The target is a PTS EIIA type-1 domain-containing protein from Gammaproteobacteria.

Target sequence: MFSPFSLLHWHTSLDPQLKLRIRSPVDAFSHNRMASPEPLMASGLSGDGLWLELRGTTLYSPFTALFSRSNHTGQHLQFIHSSGLKLVLDFPLYCRDKHGVGFHWLVSEQAQVQAGQALLHYDKALLSKPGLSFGLFLRIAPHSKIQSIHCRAGYHQALQDDLLAIQLVSA

Starting binder sequence: VSLREIIRALREYEPAARSSSRRSADDDDFDDFDAGDLLYFLSRRYVRRYLRNLDADPDPSEETEELRRVIRQLLRRFERQ

Backbone model:
């Protein structure tokens, strides 16, 4: 078995001295990427990310950002913060076969969005495949100023719980 | 996940024909994901790193050799986009 590198660090609680925090955009359990049912996600070929096993119905923006989305890969989402931080989310690739059915968007394909804004209502029952975890693949775009990314394991309430703490290189 | 599963996934999600969209992508790895093109779903930077690790294997299995070939073909497509 070949496992690519991962720069993510997993914790039961995040170090309070790490001040740069990203709240969870969804109600979900966070998992190592190996929990994804998508081989391209689990392998790391789609990026060094984590799997969010979805429990709610709504996706929110975790911060004020320039938002964009596309539906070629199921649903692919980008959030670009004014600092240059880029957050990327993907629904499972098998959702591509639904051709957008089950995704009820509240915003256009490109939009300026505010922290906490509801962006999407998704229909888990319609989108799920039997026997497969239904979730999102989440990653932060590589950036020279990011030294490490610290993930909290367990359950997250959308917008309430910090999912990630980002450690920057010394400036 | 096994190498056979990865190879199957790469081949299963390949479009039957090349995308007709002529996009000007000018940003880093995340611009490789724009427009919903499956080739852009993959992280180009991570795919190259993955290939380097496969190339470093001194005694590769048949599946490792096959995956190397598939990834090289994929990287050539990234360059033509």
């Amino acid at each position: 078995m070949f496992s690519p590198f991962s720069l993510l660090h997993w914790h039961t609680s995040l170090d309070p001295q790490l001040k740069l925090r990203i709240r969870s955009p969804v109600d979900a359990f966070s998992h190592n990427r190996m929990a994804s049912p998508e081989p391209l996600m689990a392998s790391g070929l789609s990026g060094d990310g984590l799997w969010l096993e979805l429990r709610g119905t709504t996706l929110y923006s975790p911060f004020t950002a320039l938002f964009s989305r596309s539906n070629h890969t199921g649903q692919h989402l980008q959030f670009i913060h004014s600092s240059g931080l880029k957050l990327v989310l993907d629904f499972p690739l098998y959702c591509r076969d639904k051709h957008g059915v089950g995704f009820h968007w509240l915003v256009s394909e490109q939009a300026q969005v505010q922290a906490g804004q509801a962006l999407l209502h998704y229909d888990k029952a319609l989108l799920s495949k039997p026997g497969l975890s239904f979730g999102l693949f989440l990653r932060i775009a590589p950036h020279s100023k990011i030294q490490s990314i610290h993930c909290r394991a367990g359950y997250h309430q959308a917008l309430q719980d910090d999912l990630l703490a980002i450690q920057l290189v010394s400036a | 996940v096994s190498l056979r599963e990865i190879i199957r996934a790469l081949r299963e999600y390949e479009p039957a024909a090349r995308s007709s969209s002529r996009r000007s992508a000018d940003d880093d790895d995340f611009d490789d994901f724009d427009a919903g093109d499956l080739l852009y779903f993959l992280s180009r930077r991570y795919v190259r790193r993955y290939l380097r690790n496969l190339d470093a294997d001194p005694d590769p299995s048949e599946e490792t050799e096959e995956l190397r070939r598939v990834i090289r073909q994929l990287l050539r497509r990234f360059e033509r986009q």

Nothing here has been tested at the bench: every structure and every effect on binding is a model's prediction.

## Candidate 1: S43F

Binder Ser43, in a loop, forms a backbone-to-backbone hydrogen bond with target Leu45. Is the S43F variant a stronger binder?

Result: No, it is predicted to be far weaker, and no reliable binding pose emerges. A phenyl ring may be too bulky where the two backbones come so close. The starting design remains the parent, the best so far, from which the next candidate is made.

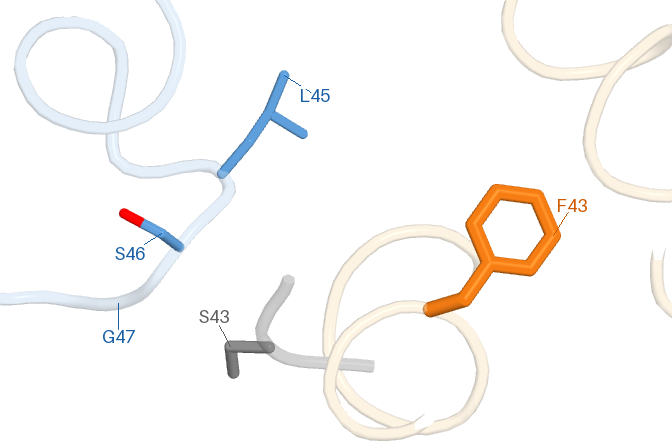
S43F laid onto the parent's pose near target Leu45, Ser46 and Gly47, with the old side chain gray, the new one orange and target residues blue. Dashes in these pictures mark polar contacts in a single prediction; the text follows the consensus of the predictions, so the two can differ.

## Candidate 2: Y13F and L38V

In the binder's loops, Tyr13 rests against target Leu93 and Leu38 grazes target Arg96. What would you expect from Y13F with L38V?

Result: Expect roughly unchanged binding. Phe13 meets target Leu40, Leu93 and Arg96, while Val38 brushes target Leu40. The ring survives, and its hydroxyl seems dispensable. Neither mutation is kept.

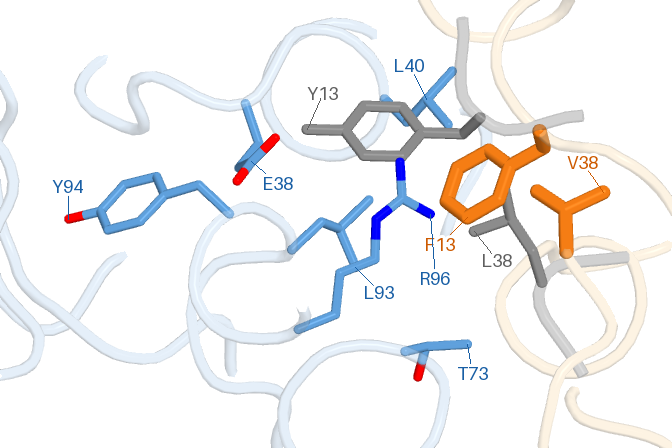
Y13F and L38V, with target residues including Leu40, Leu93 and Arg96.

## Candidate 3: S43M

Methionine replaces binder Ser43, the backbone partner of target Leu45. Is S43M something I'd regret ordering?

Result: Probably; predicted binding gets far worse, with no dependable pose. Methionine is flexible yet fares like phenylalanine, suggesting little room for a large hydrophobic side chain. The parent keeps serine.

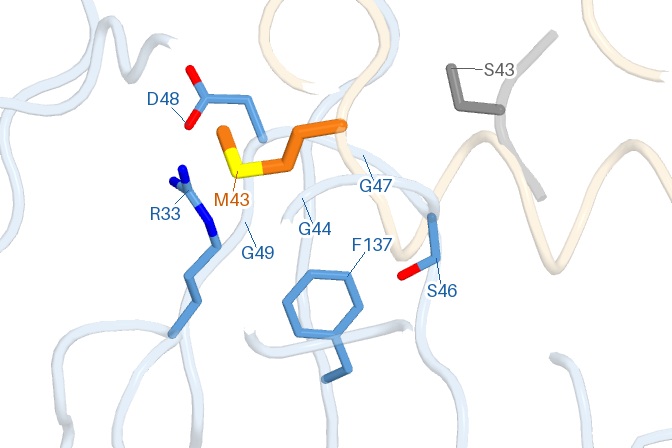
S43M laid onto the parent's pose, near target Gly44, Ser46, Gly47 and Asp48.

## Candidate 4: D28E

Binder Asp28 lies in a loop with no lasting target contact. Is binding impaired by D28E?

Result: No, it is predicted to be preserved. Glu28 keeps the negative charge and also stays clear of the target, so its extra length probably matters little. The parent stands.

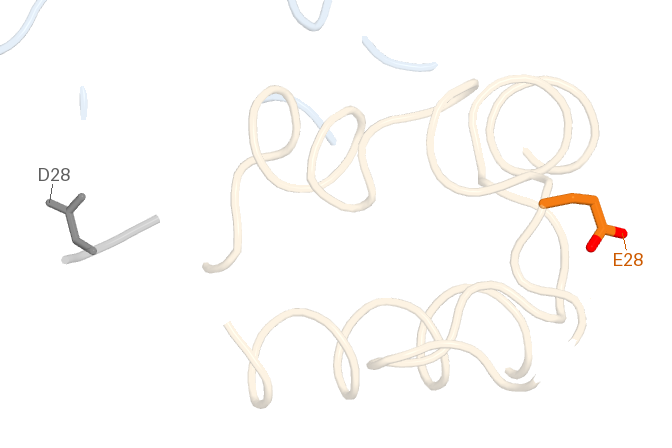
D28E, with the old binder laid onto the new pose and no target residue close enough to draw.

## Candidate 5: F30M

Binder Phe30, in the same loop, has no steady partner on the target. Is the F30M variant a stronger binder?

Result: No, it is modelled to bind about as well. Met30 finds no partner either, so the ring apparently adds little to the interface. The mutation is dropped.

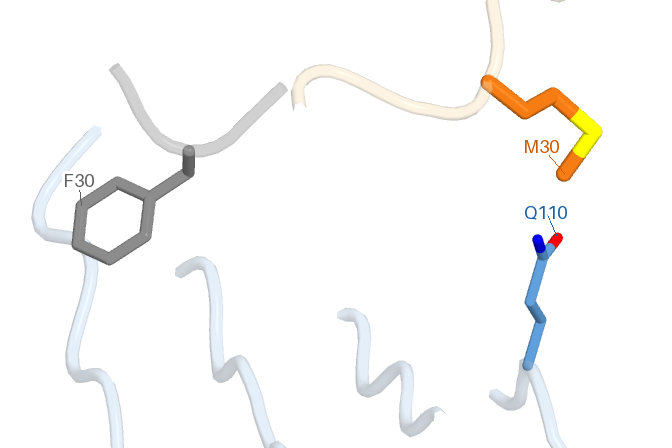
F30M near target Gln110, with the old binder laid onto the new pose.

## Candidate 6: G36R and Y50H

Binder Gly36 is a loop residue without stable target contact, while Tyr50, on helix 3, lies against target Phe2, Pro4, Ser43 and Leu45. What would you expect from G36R with Y50H?

Result: Expect much weaker binding; the model cannot place this binder with confidence. The smaller, more polar histidine may suit that mostly hydrophobic patch poorly, though Arg36 could also be responsible. Both are discarded.

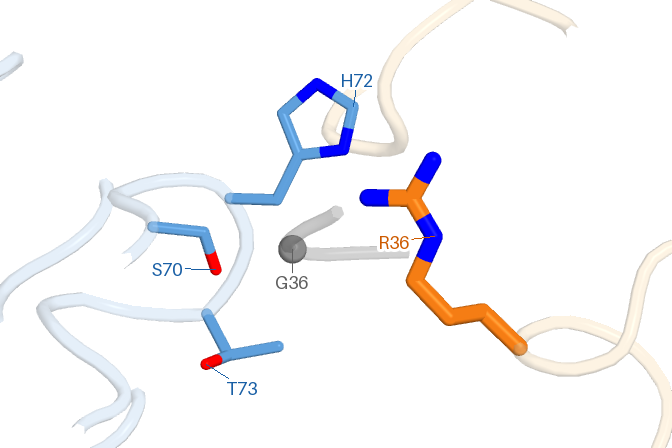
G36R laid onto the parent's pose, near target Ser70, His72 and Thr73.

## Candidate 7: F30Y and F33I

Binder loop residues Phe30 and Phe33 make no consistent contact with the target. Would I regret ordering F30Y with F33I?

Result: Not really; predicted binding is about the same. Tyr30 and Ile33 do not engage the target either, which likely explains the tolerance. The parent is unchanged.

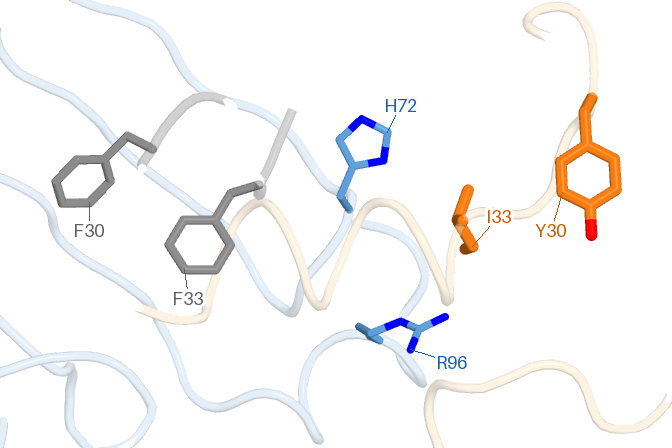
F30Y and F33I with target His72 and Arg96, the old binder laid onto the new pose.

## Candidate 8: E5M, G36N and N53W

Binder Glu5, on helix 1, touches target Pro39, and Asn53, on helix 3, touches target Phe2. Loop residue Gly36 has no steady partner. Is binding impaired by E5M, G36N and N53W together?

Result: No, the model has it preserved. Met5 still meets Pro39, and Asn36 stays unengaged. Trp53 reaches target Phe2 and Phe5, and binder Tyr50 also gains Phe5. This added aromatic contact brings no clear net benefit, and none of the three is kept.

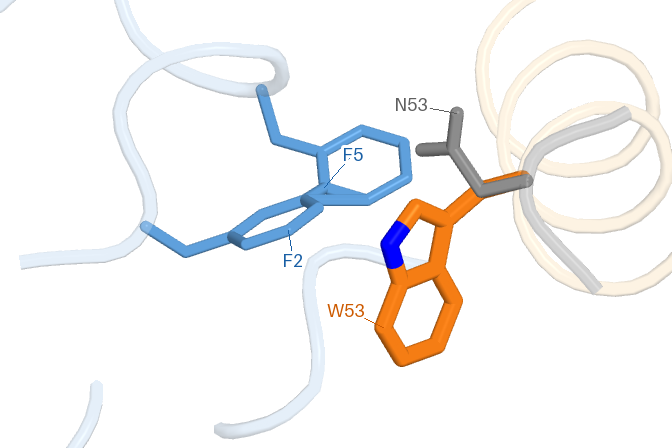
N53W beside target Phe2 and Phe5.

## Candidate 9: A35V, L42P and Y50W

In the binder's long loop, Ala35 has no regular target contact and Leu42 nestles against target Leu40 and Leu45. Binder Tyr50 covers target Phe2, Pro4, Ser43 and Leu45. Does combining A35V, L42P and Y50W give a stronger binder?

Result: No, it is predicted to be weaker, and its pose is uncertain. Proline could disrupt the leucine cluster, or tryptophan could fit the tyrosine's site badly, but the causes cannot be separated. The parent stays.

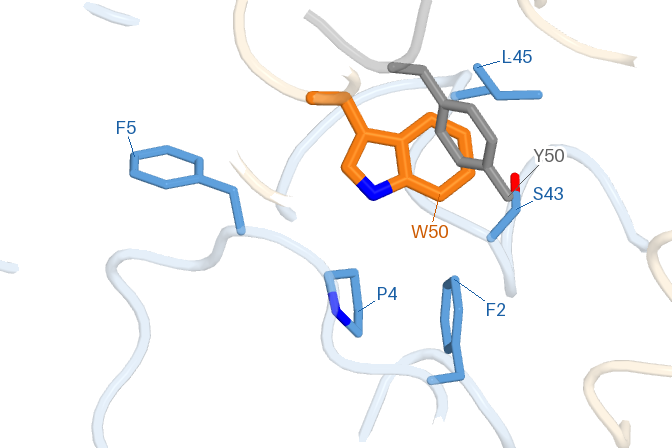
Y50W with target Phe2, Pro4, Phe5, Ser43 and Leu45.

## Candidate 10: A9S

Binder Ala9, on helix 1, sits against target Pro39 and Leu40. What would you expect from A9S?

Result: Expect much the same binding. Ser9 keeps both contacts, probably because it is nearly as small as alanine. The parent retains Ala9.

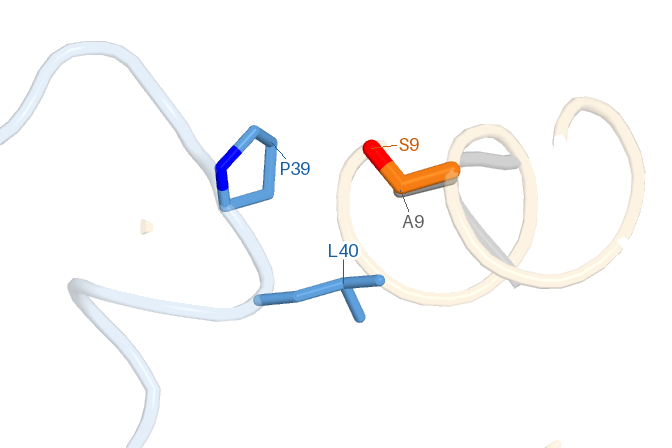
A9S beside target Pro39 and Leu40.

## Candidate 11: I6E and F41L

Binder Ile6, on helix 1, touches target Ser43, and loop residue Phe41 fits among target Met41, Ser46, Asp90 and Leu93. Is I6E with F41L an order I'd regret?

Result: Probably; computed binding is far worse, with no trustworthy pose. Burying a glutamate's charge could be costly, and leucine may underfill the ring's site. Either or both could be to blame, and neither is kept.

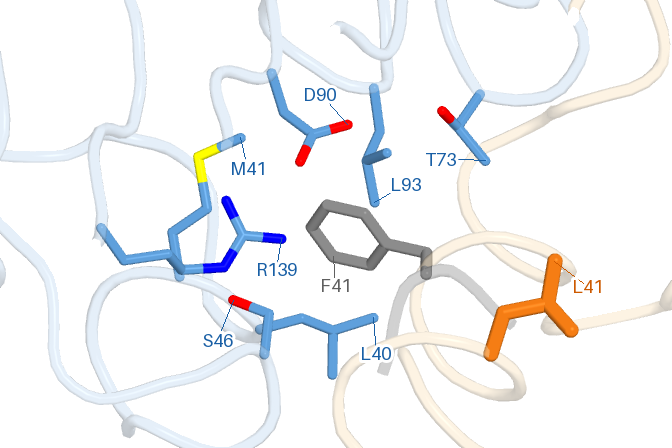
F41L laid onto the parent's pose, among target residues including Met41, Ser46, Asp90 and Leu93.

## Candidate 12: Y50I

Isoleucine replaces binder Tyr50, which spans target Phe2, Pro4, Ser43 and Leu45. Is binding impaired by Y50I?

Result: Yes, it is predicted to be severely impaired, and no convincing pose is found. This single mutation shows that being hydrophobic is not enough here. Together with the histidine and tryptophan candidates, it suggests the site prefers tyrosine's particular size and shape. Tyr50 stays.

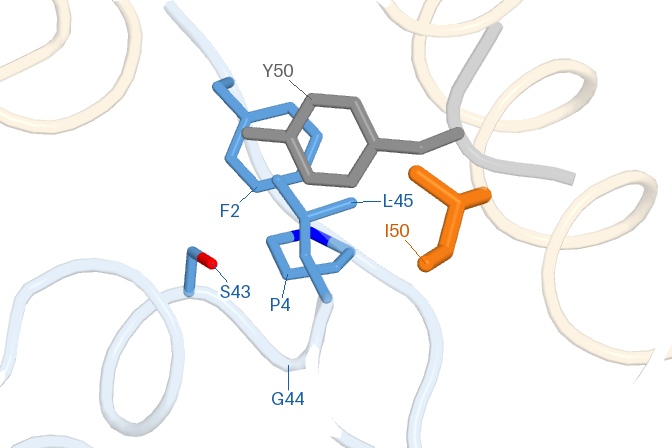
Y50I with target Phe2, Pro4, Ser43, Gly44 and Leu45.

## Candidate 13: L3D and T64R

Binder Leu3, on helix 1, and Thr64, on helix 4, both lack steady target contacts. Does L3D with T64R make a stronger binder?

Result: Yes, it is predicted to be far stronger and becomes the new parent. Neither new residue engages the target, but the pose shifts. Binder Arg49 leaves target Phe5 and forms a salt bridge with target Asp48, which binder Tyr46 no longer touches. Binder Ile71 reaches target Leu45. The new charges may act indirectly, through how the helices settle, but the contacts do not show how, or which mutation matters.

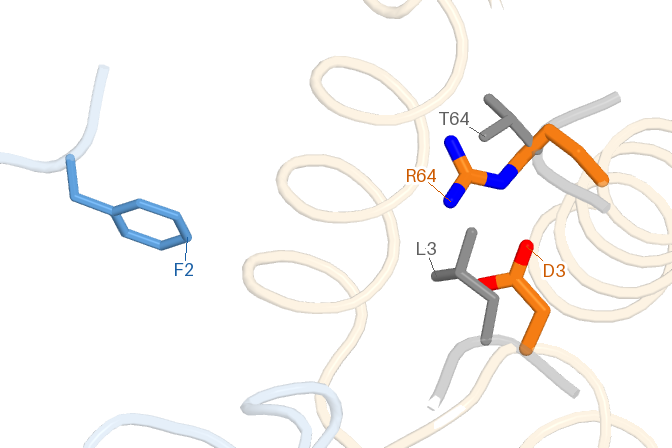
T64R and L3D, with target Phe2.

## Candidate 14: D34E, Y40N and S43P

In the new parent's long loop, Asp34 has no steady partner, Tyr40 leans on target His72 and makes a backbone hydrogen bond to target His76, and Ser43 only skims target Leu45. What would you expect from D34E, Y40N and S43P together?

Result: Expect stronger binding, probably; all three are carried forward. Glu34 brushes His72, Asn40 rests against His76, and Pro43 meets target Ser46. Proline is more compact than the phenylalanine and methionine tried earlier and may stiffen the loop in a useful shape, though no one mutation can be credited.

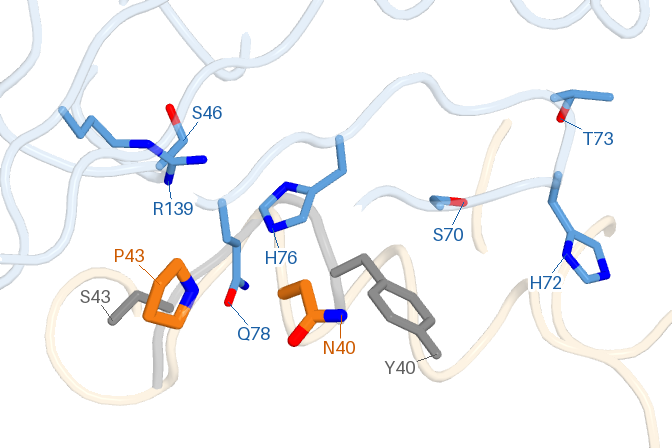
Y40N and S43P, with target residues including Ser46, His72, His76 and Arg139.

## Candidate 15: A16P

Binder Ala16 sits in a loop after helix 1, with no lasting target contact. Would I regret ordering A16P?

Result: No, it improves predicted binding and becomes the parent. Pro16 settles against target His72 and the pose shifts. Binder Leu39 gains target Gln78 and binder Phe41 gains target Thr73, while binder Tyr13 and Asn40 lose target Leu93 and His76, respectively. Proline likely helps by restraining the loop and offering its ring to the histidine.

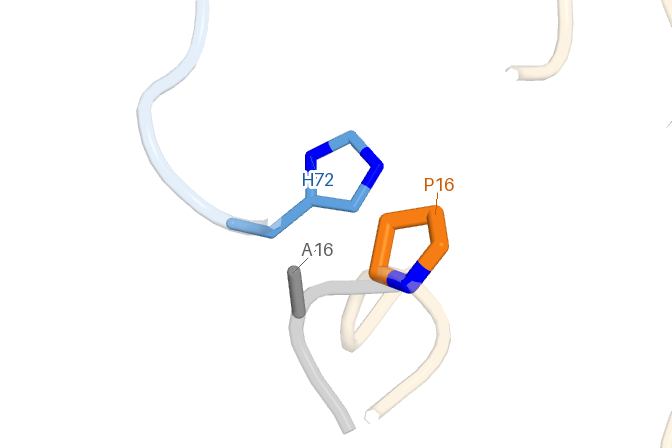
A16P beside target His72, with the old binder laid onto the new pose.

## Candidate 16: Y46S

Binder Tyr46, on helix 3, lies over target Gly47. Is binding impaired by Y46S?

Result: Yes, the prediction is weaker binding, so tyrosine stays. Ser46 only grazes target residues Gly44 through Gly47, and the pose moves. Binder Tyr13 and Asn40 regain their earlier partners and binder Asp57 meets target Phe2, but the new contacts with target Gln78 and Thr73 are lost, along with the salt bridge to Asp48. Glycine leaves backbone exposed, and a flat ring covering it may help hold helix 3 in place.

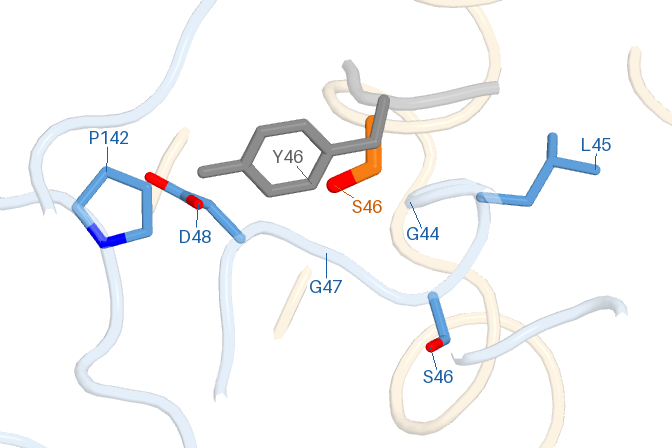
Y46S with target Gly44, Leu45, Ser46, Gly47, Asp48 and Pro142.

## What this target favors

The best design is candidate 15, carrying L3D, A16P, D34E, Y40N, S43P and T64R. It is predicted to bind far better than the starting design, with a confidently modelled interface.

Final binder sequence: VSDREIIRALREYEPPARSSSRRSADDDDFDDFEAGDLLNFLPRRYVRRYLRNLDADPDPSEEREELRRVIRQLLRRFERQ

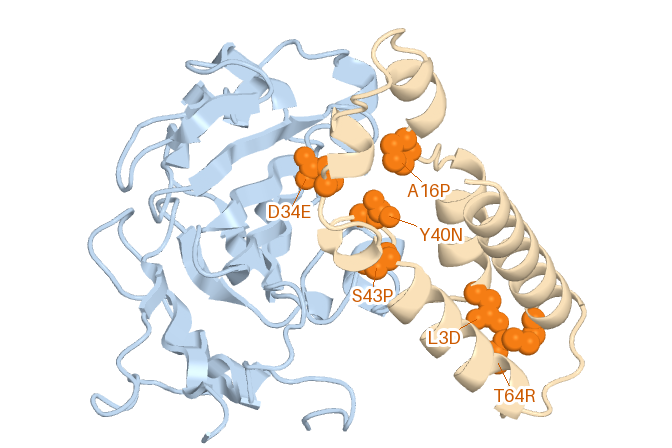
The final complex, with the target pale blue, the binder pale orange and the side chains that differ from the start as orange spheres.

The predictions favor hydrophobic cover for target Pro39, Leu40 and Leu45, supplied by binder Val1, Ala9, Leu10, Leu42 and Val47. Position 9 accepts either alanine or serine. Binder Phe41 occupies a broad site formed by target Leu40, Met41, Ser46, Thr73, Asp90 and Leu93, and forms a backbone hydrogen bond to Ser46. Just before it, binder residues 38 to 40 make backbone hydrogen bonds to target His76, Gln78 and Arg139, so the loop's shape probably matters as much as its side chains.

On helix 3, the models favor Tyr46 over target Gly47, Tyr50 against target Ser43 and Leu45, and positively charged Arg49 opposite target Asp48. They also favor proline at binder position 16 and, as part of a group of mutations, at 43. Asp3 and Arg64 are worth keeping as a pair, although their benefit is unexplained.

The predictions argue against large hydrophobic residues at binder position 43 and against replacing either helix 3 tyrosine. Ile6, Phe41 and Leu42 are also best left alone, though they were changed only in combinations. The substitutions tried at loop positions 28, 30 and 33 make little predicted difference.